The target was a DUF559 domain-containing protein from a Planctomycetota bacterium.

Target sequence: MASGSPSRRDGEPVYSVEYRRKLRAAQTKAEGLVWAMVRNRRLGGFKFRRQFAIEKMIVDFVCLDQFLIVELDGGYHDMTIEKDIERDRILNEKGFRVFRVPNEQVLQDADAVARGILKMLNTTPSP

Starting nanobody, numbered sequentially along the chain: QVQLQESGGGLVQAGGSLTLSCAVSGLTFSGLDMGWFRQAPGKEREFVAAIIAVDDSTYYTDSVKGRFTISRDNAKNTVFLQMNSLKPEDTAVYYCAASNTVYYKPKWTAKLFNYWGQGTQVTVSS

In silico complex, binder last:
């Protein structure tokens, strides 16, 4: 993931700041692509909401009728994976299925991601 | 109560085959991502294979491609690992793993899985 450290006399790790901006930009773009595919019932006629609150948590996308949450992940180098596991467990207890898609997969092939989401929507929900 | 129970491990000569099974109870099996991991003494638990709930696509670590096959039987709530052409470096405790979260083409690590079996020993002699 990270290249060699440029850490120099300016006292600021250049790749760290630029790396964080790059990750945020990729996430913003991936979120935009997914919203464009699901908004206005475009994907299979299912209604999605974005940035929706469930139990004190804000989820990226949800189809309430099918109890399906779609979350976009920034990568597995993050220290948030254990928090994601616990968050998903809580959502599962409330009846939601969680489908996690790396931002890079959305950027690489949004149509394939859309087909994956549609397949989740057309599958009988887990208890 | 979620339970994963592995079976089928044992001692085998290099070049031989084994089939591992993992019976799953306490969850809706068809909605789970399933995986196999292995851990050799003194090493970290490493990814071997996964089969994902969304479309039953399969994924393998490079060192086992072409030799190992993961499959599932939803009627039996069981996931399998067929291991062919076994090598001494395949010697490890093999663990079955499951996740309620469905992942789309992730970077496979043990942290993605929240249910684990007890492990079954596979020993491949030269």
């Amino acid at each position: 993931m990270a290249s060699g450290s440029p850490s120099r006399r300016d006292g600021e790790p250049v790749y760290s700041v630029e790396y964080r901006r790059k990750l945020r930009a990729a996430q913003t773009k991936a979120e935009g692509l997914v919203w464009a595919m699901v908004r206005n019932r475009r994907l299979g006629g299912f209604k999605f909401r974005r940035q929706f609150a469930i139990e004190k948590m804000i989820v990226d996308f949800v189809c309430l009728d099918q109890f399906l949450i779609v979350e976009l992940d920034g990568g597995y180098h993050d220290m948030t994976i254990e928090k994601d596991i616990e968050r998903d467990r809580i959502l599962n207890e409330k009846g939601f299925r969680v489908f996690r898609v790396p931002n890079e997969q959305v950027l690489q092939d949004a149509d394939a991601v859309a087909r994956g989401i549609l397949k989740m929507l057309n599958t009988t929900p887990s208890p | 109560q979620v339970q994963l129970q592995e079976s089928g491990g044992g001692l085998v000569q290099a070049g031989g085959s084994l089939t591992l099974s993992c019976a799953v109870s306490g969850l809706t099996f068809s909605g789970l991502d399933m995986g196999w991991f292995r851990q050799a003494p003194g090493k970290e638990r490493e990814f071997v294979a996964a089969i994902i709930a969304v479309d039953d696509s399969t994924y393998y670590t490079d060192s086992v491609k072409g030799r190992f096959t993961i499959s599932r039987d939803n009627a039996k709530n069981t996931v399998f690992l067929q291991m062919n052409s076994l090598k001494p470096e395949d010697t490890a405790v093999y663990y079955c793993a499951a996740s309620n979260t469905v992942y789309y083409k992730p970077k496979w690590t043990a942290k993605l899985f929240n249910y684990w079996g007890q492990g079954t020993q596979v020993t491949v002699s030269s």

All structures and outcomes described here were predicted by computation, and none was verified by measurement.

The first variant combined P106K, T109F and L112Q in the binder's CDR3. P106 had rested against target Y76, T109 had grazed target I81, and L112 had touched both. The combination appeared detrimental to predicted binding, so the starting design remained the running best. The binder shifted, with K106 forming a salt bridge to target D73 and F109 settling against I81. Q112 kept I81 but lost Y76, and binder Y104 and K111 came away from target V113 and I81, respectively. The new contacts probably did not make up for the disturbed packing.

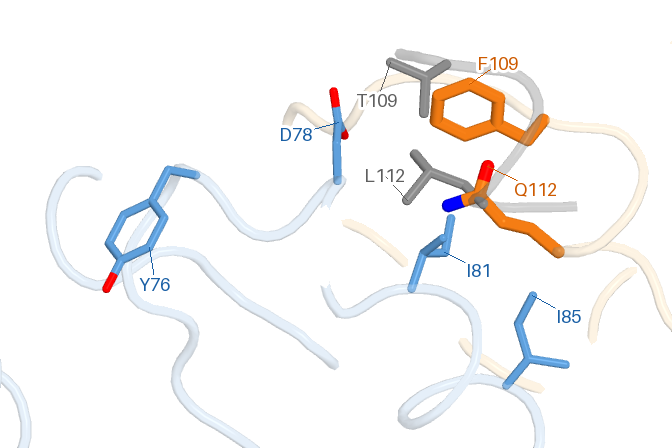
L112Q and T109F are shown near target Y76, I81 and I85, with old side chains gray, new ones orange and target residues blue. In every panel, a dashed line is a polar contact in that particular model; the text goes by what most predictions agree on, which may be fewer bonds.

Next came V54I in CDR2, with N100R and V102P in CDR3. V54 had leaned on target F99, K119 and M120, and N100 on target N92. V102 had touched F99 and M120 while its backbone hydrogen-bonded to that of target V98 and R100. These changes appeared to impair predicted binding severely and were dropped. No reliable bound arrangement emerged. Proline was the natural suspect, since it lacks the amide hydrogen used in strand pairing, but it was not tested alone.

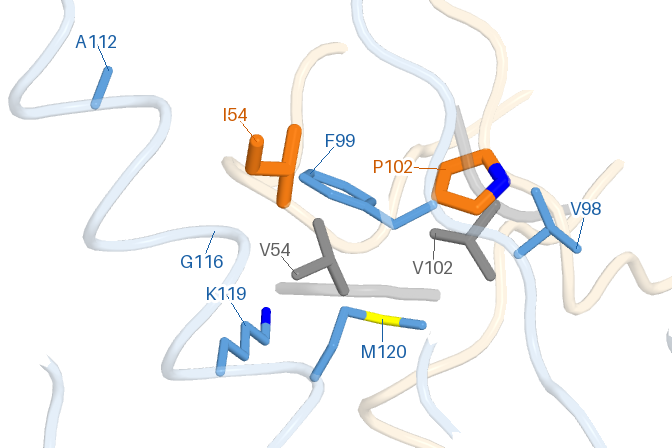
V54I and V102P are shown with target V98, F99, K119 and M120.

V54E, N100S and T101D revisited the valine beside target F99, K119 and M120 and the asparagine beside target N92. They also replaced a threonine that hydrogen-bonded to target D88 and touched target R100. Against the running best, the predicted outcome was a large loss. The binder could not be placed with confidence. An aspartate facing D88 may have been repelled, and a glutamate may have suited the largely nonpolar surroundings of binder position 54 poorly.

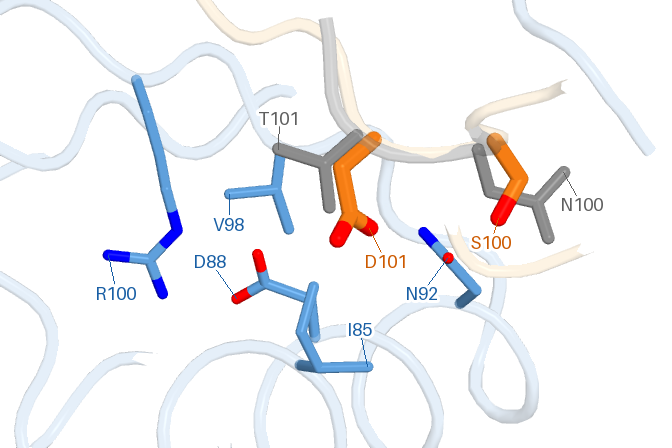
T101D and N100S are shown near target D88, N92 and R100, with the variant laid onto the earlier design's pose.

Another variant carried T28I, V54A and L112T. T28, in CDR1, had touched target P127, V54 had met target F99, K119 and M120, and L112 had spanned target Y76 and I81. In the prediction, this variant behaved as a badly compromised binder. I28 only brushed target S126, A54 retained just M120, and T112 found no consistent partner. Shortening the hydrophobic side chains at 54 and 112 plausibly removed useful packing.

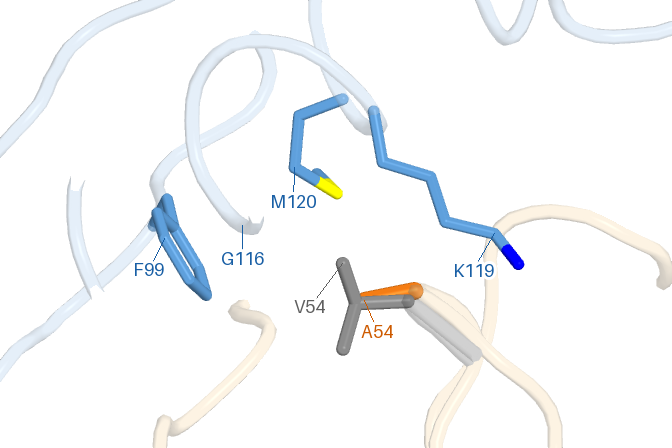
V54A is shown with target F99, G116, K119 and M120.

T101I changed only the threonine that hydrogen-bonded to target D88 and lay against target R100. It appeared strongly detrimental to modelled binding. Isoleucine still touched D88 but could offer it no hydrogen bond, and binder Y104 and K111 lost their contacts with target V113 and I81. The hydroxyl was probably what mattered, since covering a carboxylate without giving it a polar partner is costly.

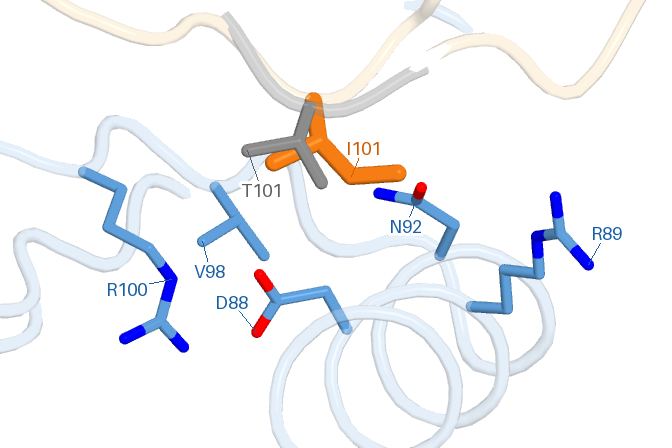
T101I is shown with target D88, V98 and R100.

L112V shortened the binder leucine that reached target Y76 and I81. The change appeared to impair predicted binding greatly. Valine made no lasting contact, and binder K105 and K111 lost their packing with target Q105 and I81, although binder D56 gained a salt bridge to target K119. Hydrophobicity alone seemed insufficient here. Like threonine before it, valine was shorter and branched close to the backbone, so leucine's reach and shape probably counted too.

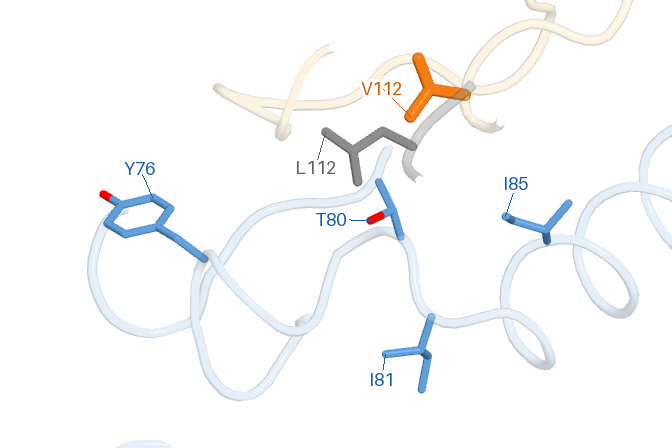
L112V is shown with target Y76, I81 and I85.

D55N, N100D and Y103V altered binder residues that had touched target K119, N92 and R100, respectively. Relative to the running best, the computed outcome was a heavy loss. There was no trustworthy complex to inspect. Removing a negative charge near K119, adding one near the helix carrying target D88, and taking an aromatic ring away from R100 could each have contributed.

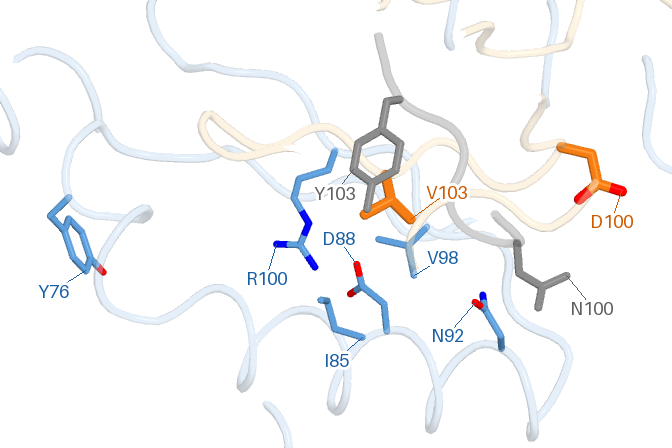
Y103V and N100D are shown with target I85, D88, N92 and R100.

P106R replaced the CDR3 proline lying against target Y76. The variant was predicted to behave about as well as the running best, and it was not carried forward. Arginine formed a salt bridge with target D73, hydrogen-bonded to the backbone of target R100 and touched target P102. These gains may have been offset by the lost Y76 contact, the loss of proline's rigidity and the cost of desolvating charged groups.

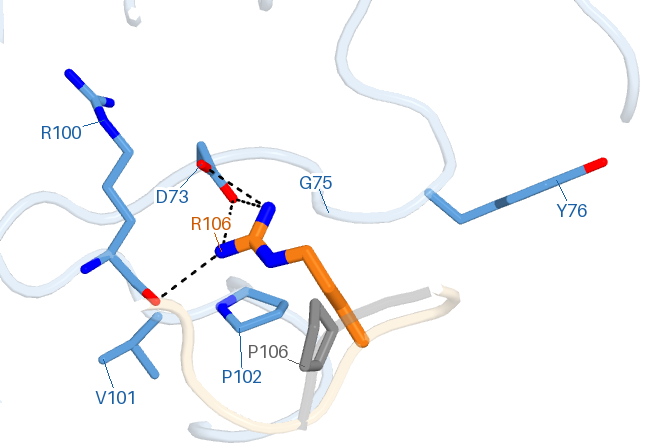
P106R is shown with target D73, Y76, R100 and P102.

Y103F removed the hydroxyl from the binder tyrosine that lay against target R100. It appeared beneficial to predicted binding, and this variant became the running best. Phenylalanine kept R100 and also engaged I81 and I85 on the target helix. Without a polar tip, the ring could probably settle more comfortably against those isoleucines, linking the target's helix and strand.

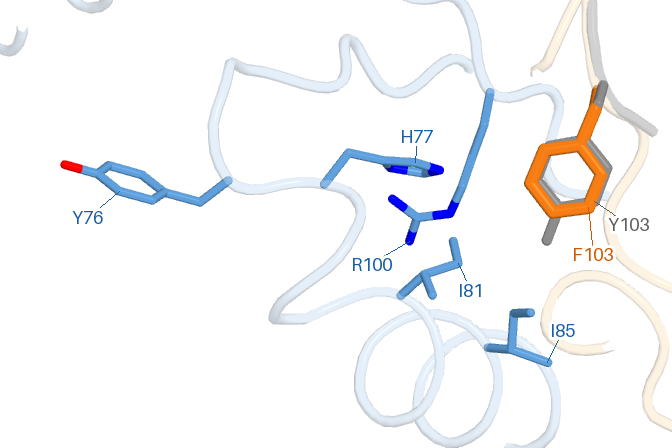
Y103F is shown with target I81, I85 and R100.

On that background, N114W put a large ring in place of the CDR3 asparagine touching target I85. It appeared to impair modelled binding sharply and was discarded. Tryptophan reached both I85 and target R89, but the binder moved, separating its F103 from I85 and its K111 from target E82. The added bulk seemed to have won its own contacts at its neighbours' expense.

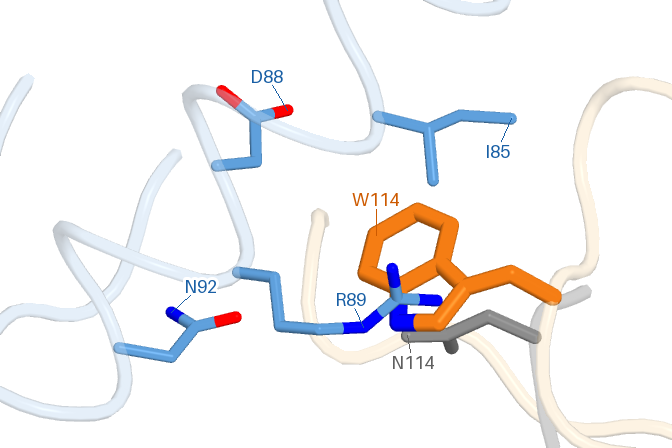
N114W is shown with target I85, D88 and R89.

N100Q, Y104F and K111R were then tried together. In the running best, N100 hydrogen-bonded to target N92, and K111 lay along target I81 and E82. Y104 sat among target F99, V101, Q105 and V113, with its backbone paired to target R100. The predicted outcome against the running best was a gain, and all three changes were kept alongside Y103F.

Q100 stayed against N92 without the hydrogen bond, while F104 preserved the tyrosine's contacts and added target A112. R111 retained the lysine's packing, made a salt bridge with E82 and hydrogen-bonded to the backbone of target D78 and M79. Phenylalanine plausibly suited the mostly nonpolar pocket, and arginine's guanidinium could serve several acceptors at once, but the credit could not be assigned to any single change.

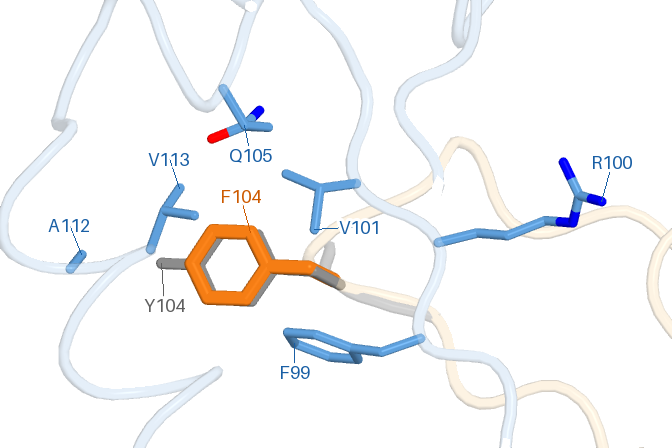
Y104F is shown with target F99, V101, Q105, A112 and V113.

The following variant carried V102T, P106T and N114D. V102 had paired with the backbone of target V98 and R100 and touched target F99 and M120. P106 by now only skimmed target Y76, and N114 rested on target I85. As modelled, the variant behaved as a much poorer binder and was set aside. T102 kept the valine's contacts, whereas T106 and D114 made only glancing contact with target M79 and I85, respectively. Binder T101 gained target V98, but binder V54 lost target F99 and G116, and F103 lost I85. A carboxylate beside that isoleucine, on an already acidic helix, was one possible cause.

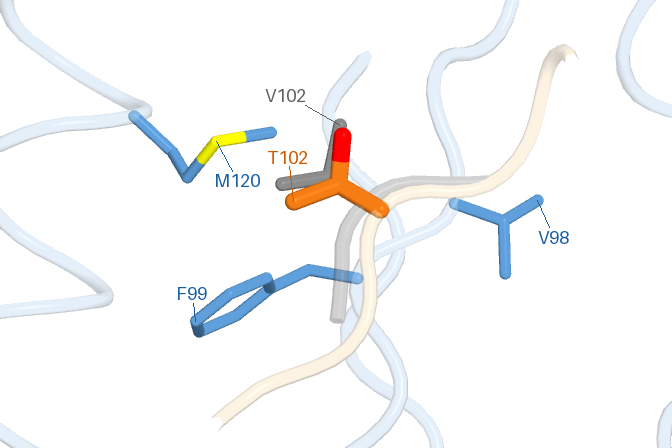
V102T is shown with target V98, F99 and M120.

G31Q added a side chain at a CDR1 glycine that had no persistent contact with the target. It appeared highly detrimental to predicted binding. No dependable placement of the binder was found, so contacts could not explain the result. Glycine may have allowed a loop conformation or a close approach that glutamine could not.

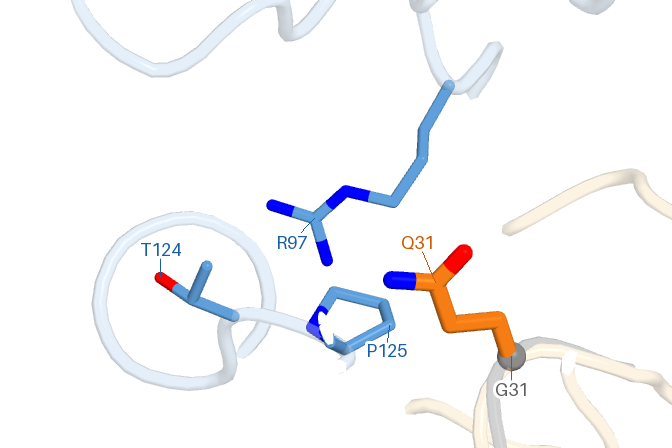
G31Q is shown near target R97, T124 and P125, with the variant laid onto the earlier design's pose.

F104E replaced the binder ring seated among target F99, V101, Q105, A112 and V113. The change appeared to weaken predicted binding drastically. The bound arrangement again became uncertain. Glutamate most likely failed both by giving up the ring's broad packing surface and by bringing a charge into a largely hydrophobic pocket.

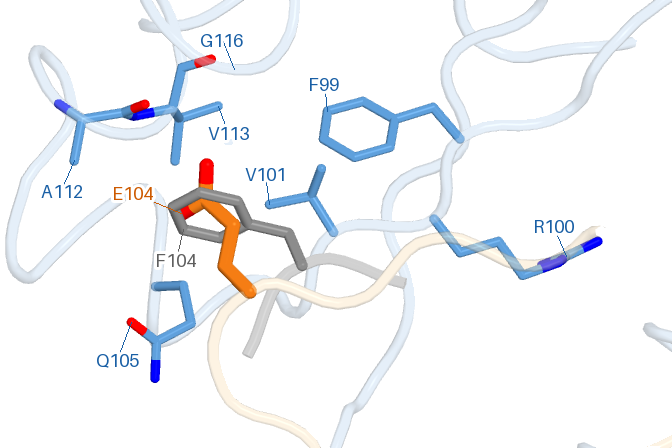
F104E is shown near target F99, V101, A112 and V113, with the variant laid onto the earlier design's pose.

K105A trimmed the binder lysine that lay against target Q105. Compared with the running best, the predicted outcome was a large loss. Alanine still touched Q105, so the local contact did not account for it. Elsewhere, binder V54 gained a backbone hydrogen bond to target K119 and binder T101 gained packing with target D88 and V98, while binder D55 lost K119 and F103 lost target I85. The lysine's length or charge may have helped seat the loop.

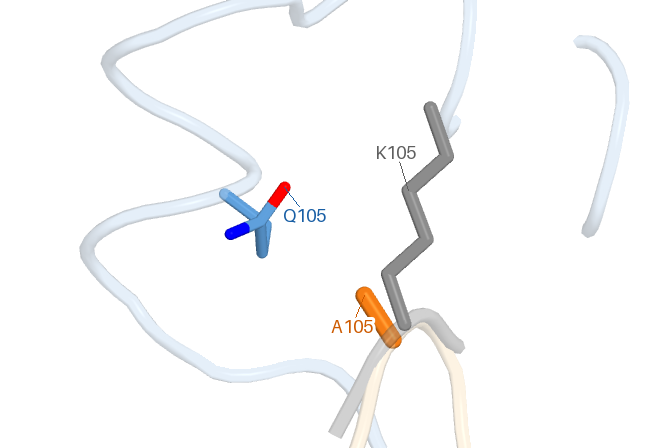
K105A is shown with target Q105.

V102N put an amide in place of the binder valine that touched target F99 and M120 and paired through its backbone with target V98 and R100. In the prediction, this variant behaved as an improved binder, and it became the running best. Asparagine kept the backbone pairing and M120 but gave up F99, and binder V54 lost both F99 and target G116. These contacts did not explain the gain, though they suggested that the pairing did not depend on a hydrophobic side chain here.

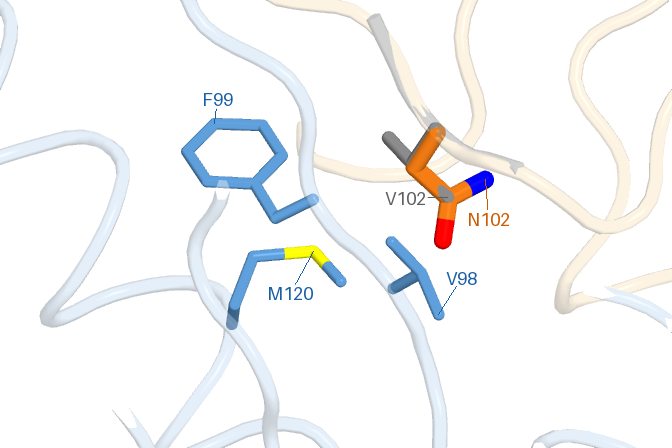
V102N is shown with target V98, F99 and M120.

F104W enlarged the binder ring surrounded by target F99, V101, Q105, A112 and V113. It appeared very detrimental to computed binding and was not kept. Tryptophan preserved the backbone pairing with target R100 but traded V113 for target P102. Binder V54 regained target F99 and G116 and exchanged its packing against target K119 for a backbone hydrogen bond, while binder T28 and F103 lost target S126 and I85, respectively. The pocket had accommodated tyrosine and phenylalanine, but the wider indole probably could not fit without disturbing the rest of the interface.

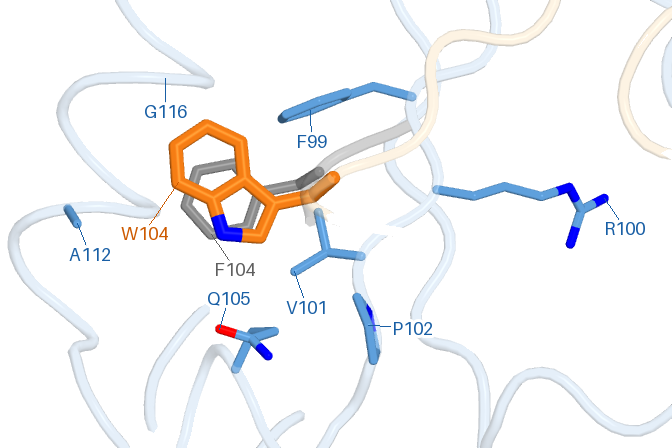
F104W is shown with target F99, V101, P102, Q105 and A112.

Y115W exchanged a tyrosine at the end of CDR3 that only grazed target R89. It appeared to impair predicted binding substantially, leaving the running best unchanged. Tryptophan found no stable partner on the target, the binder shifted, and its T28 left target S126. The effect was probably indirect, perhaps arising from how the tyrosine supported the binder's own loops.

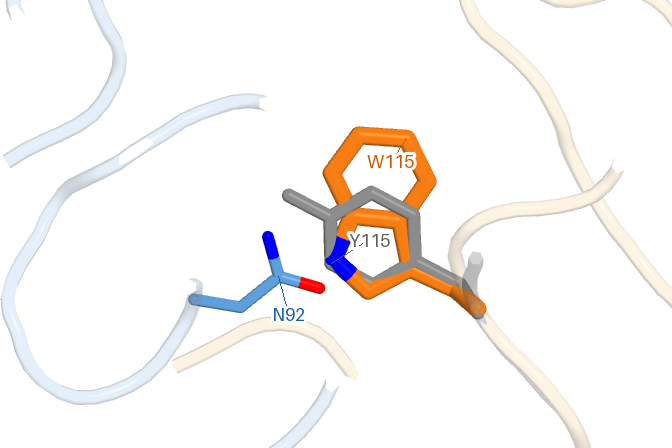
Y115W is shown near target N92, with the old binder laid onto the new pose.

The best design overall was the one completed by V102N, which also carried N100Q, Y103F, Y104F and K111R. It was predicted to bind far better than the starting nanobody, with a confidently modelled interface.

Final sequence: QVQLQESGGGLVQAGGSLTLSCAVSGLTFSGLDMGWFRQAPGKEREFVAAIIAVDDSTYYTDSVKGRFTISRDNAKNTVFLQMNSLKPEDTAVYYCAASQTNFFKPKWTARLFNYWGQGTQVTVSS

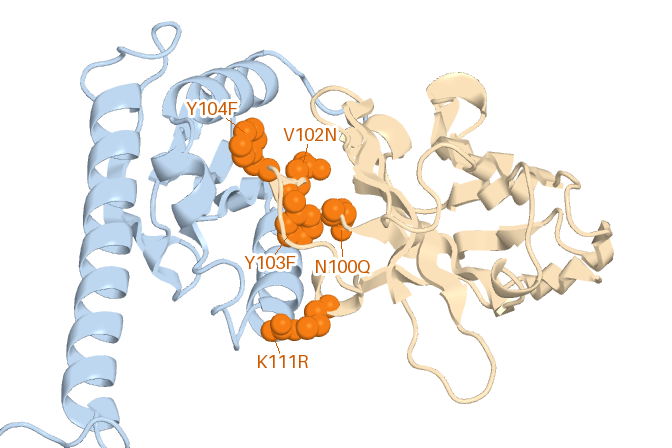
The whole final complex is shown with the target pale blue, the binder pale orange and the side chains that differ from the start as orange spheres.

Taken together, the predictions favored a CDR3 that paired its backbone at positions 102 and 104 with the target strand at V98 and R100. Asparagine was preferred to valine at 102, for reasons that remained unclear. Phenylalanine suited binder position 103, between target I85 and R100, and its contact with I85 disappeared in several of the large losses. Position 104 called for a single aromatic ring in the pocket formed by target F99, V101, A112 and V113, while 101 favored threonine, with its hydroxyl directed at target D88.

Around that core, the predictions favored keeping binder L112 and N114 against the target helix, K105 beside target Q105, and V54 and D55 near target K119, although the CDR2 positions were changed only in combinations. Arginine at 111, facing target E82, and glutamine at 100, facing target N92, were likewise supported only as part of a group. The predictions disfavored charge at 104, isoleucine at 101, shorter side chains at 105 and 112, glutamine in place of G31, and tryptophan at 104, 114 or 115, and they gave reason to be wary of proline in the paired strand. Extra contacts generally brought no predicted benefit when they displaced the packing already in place.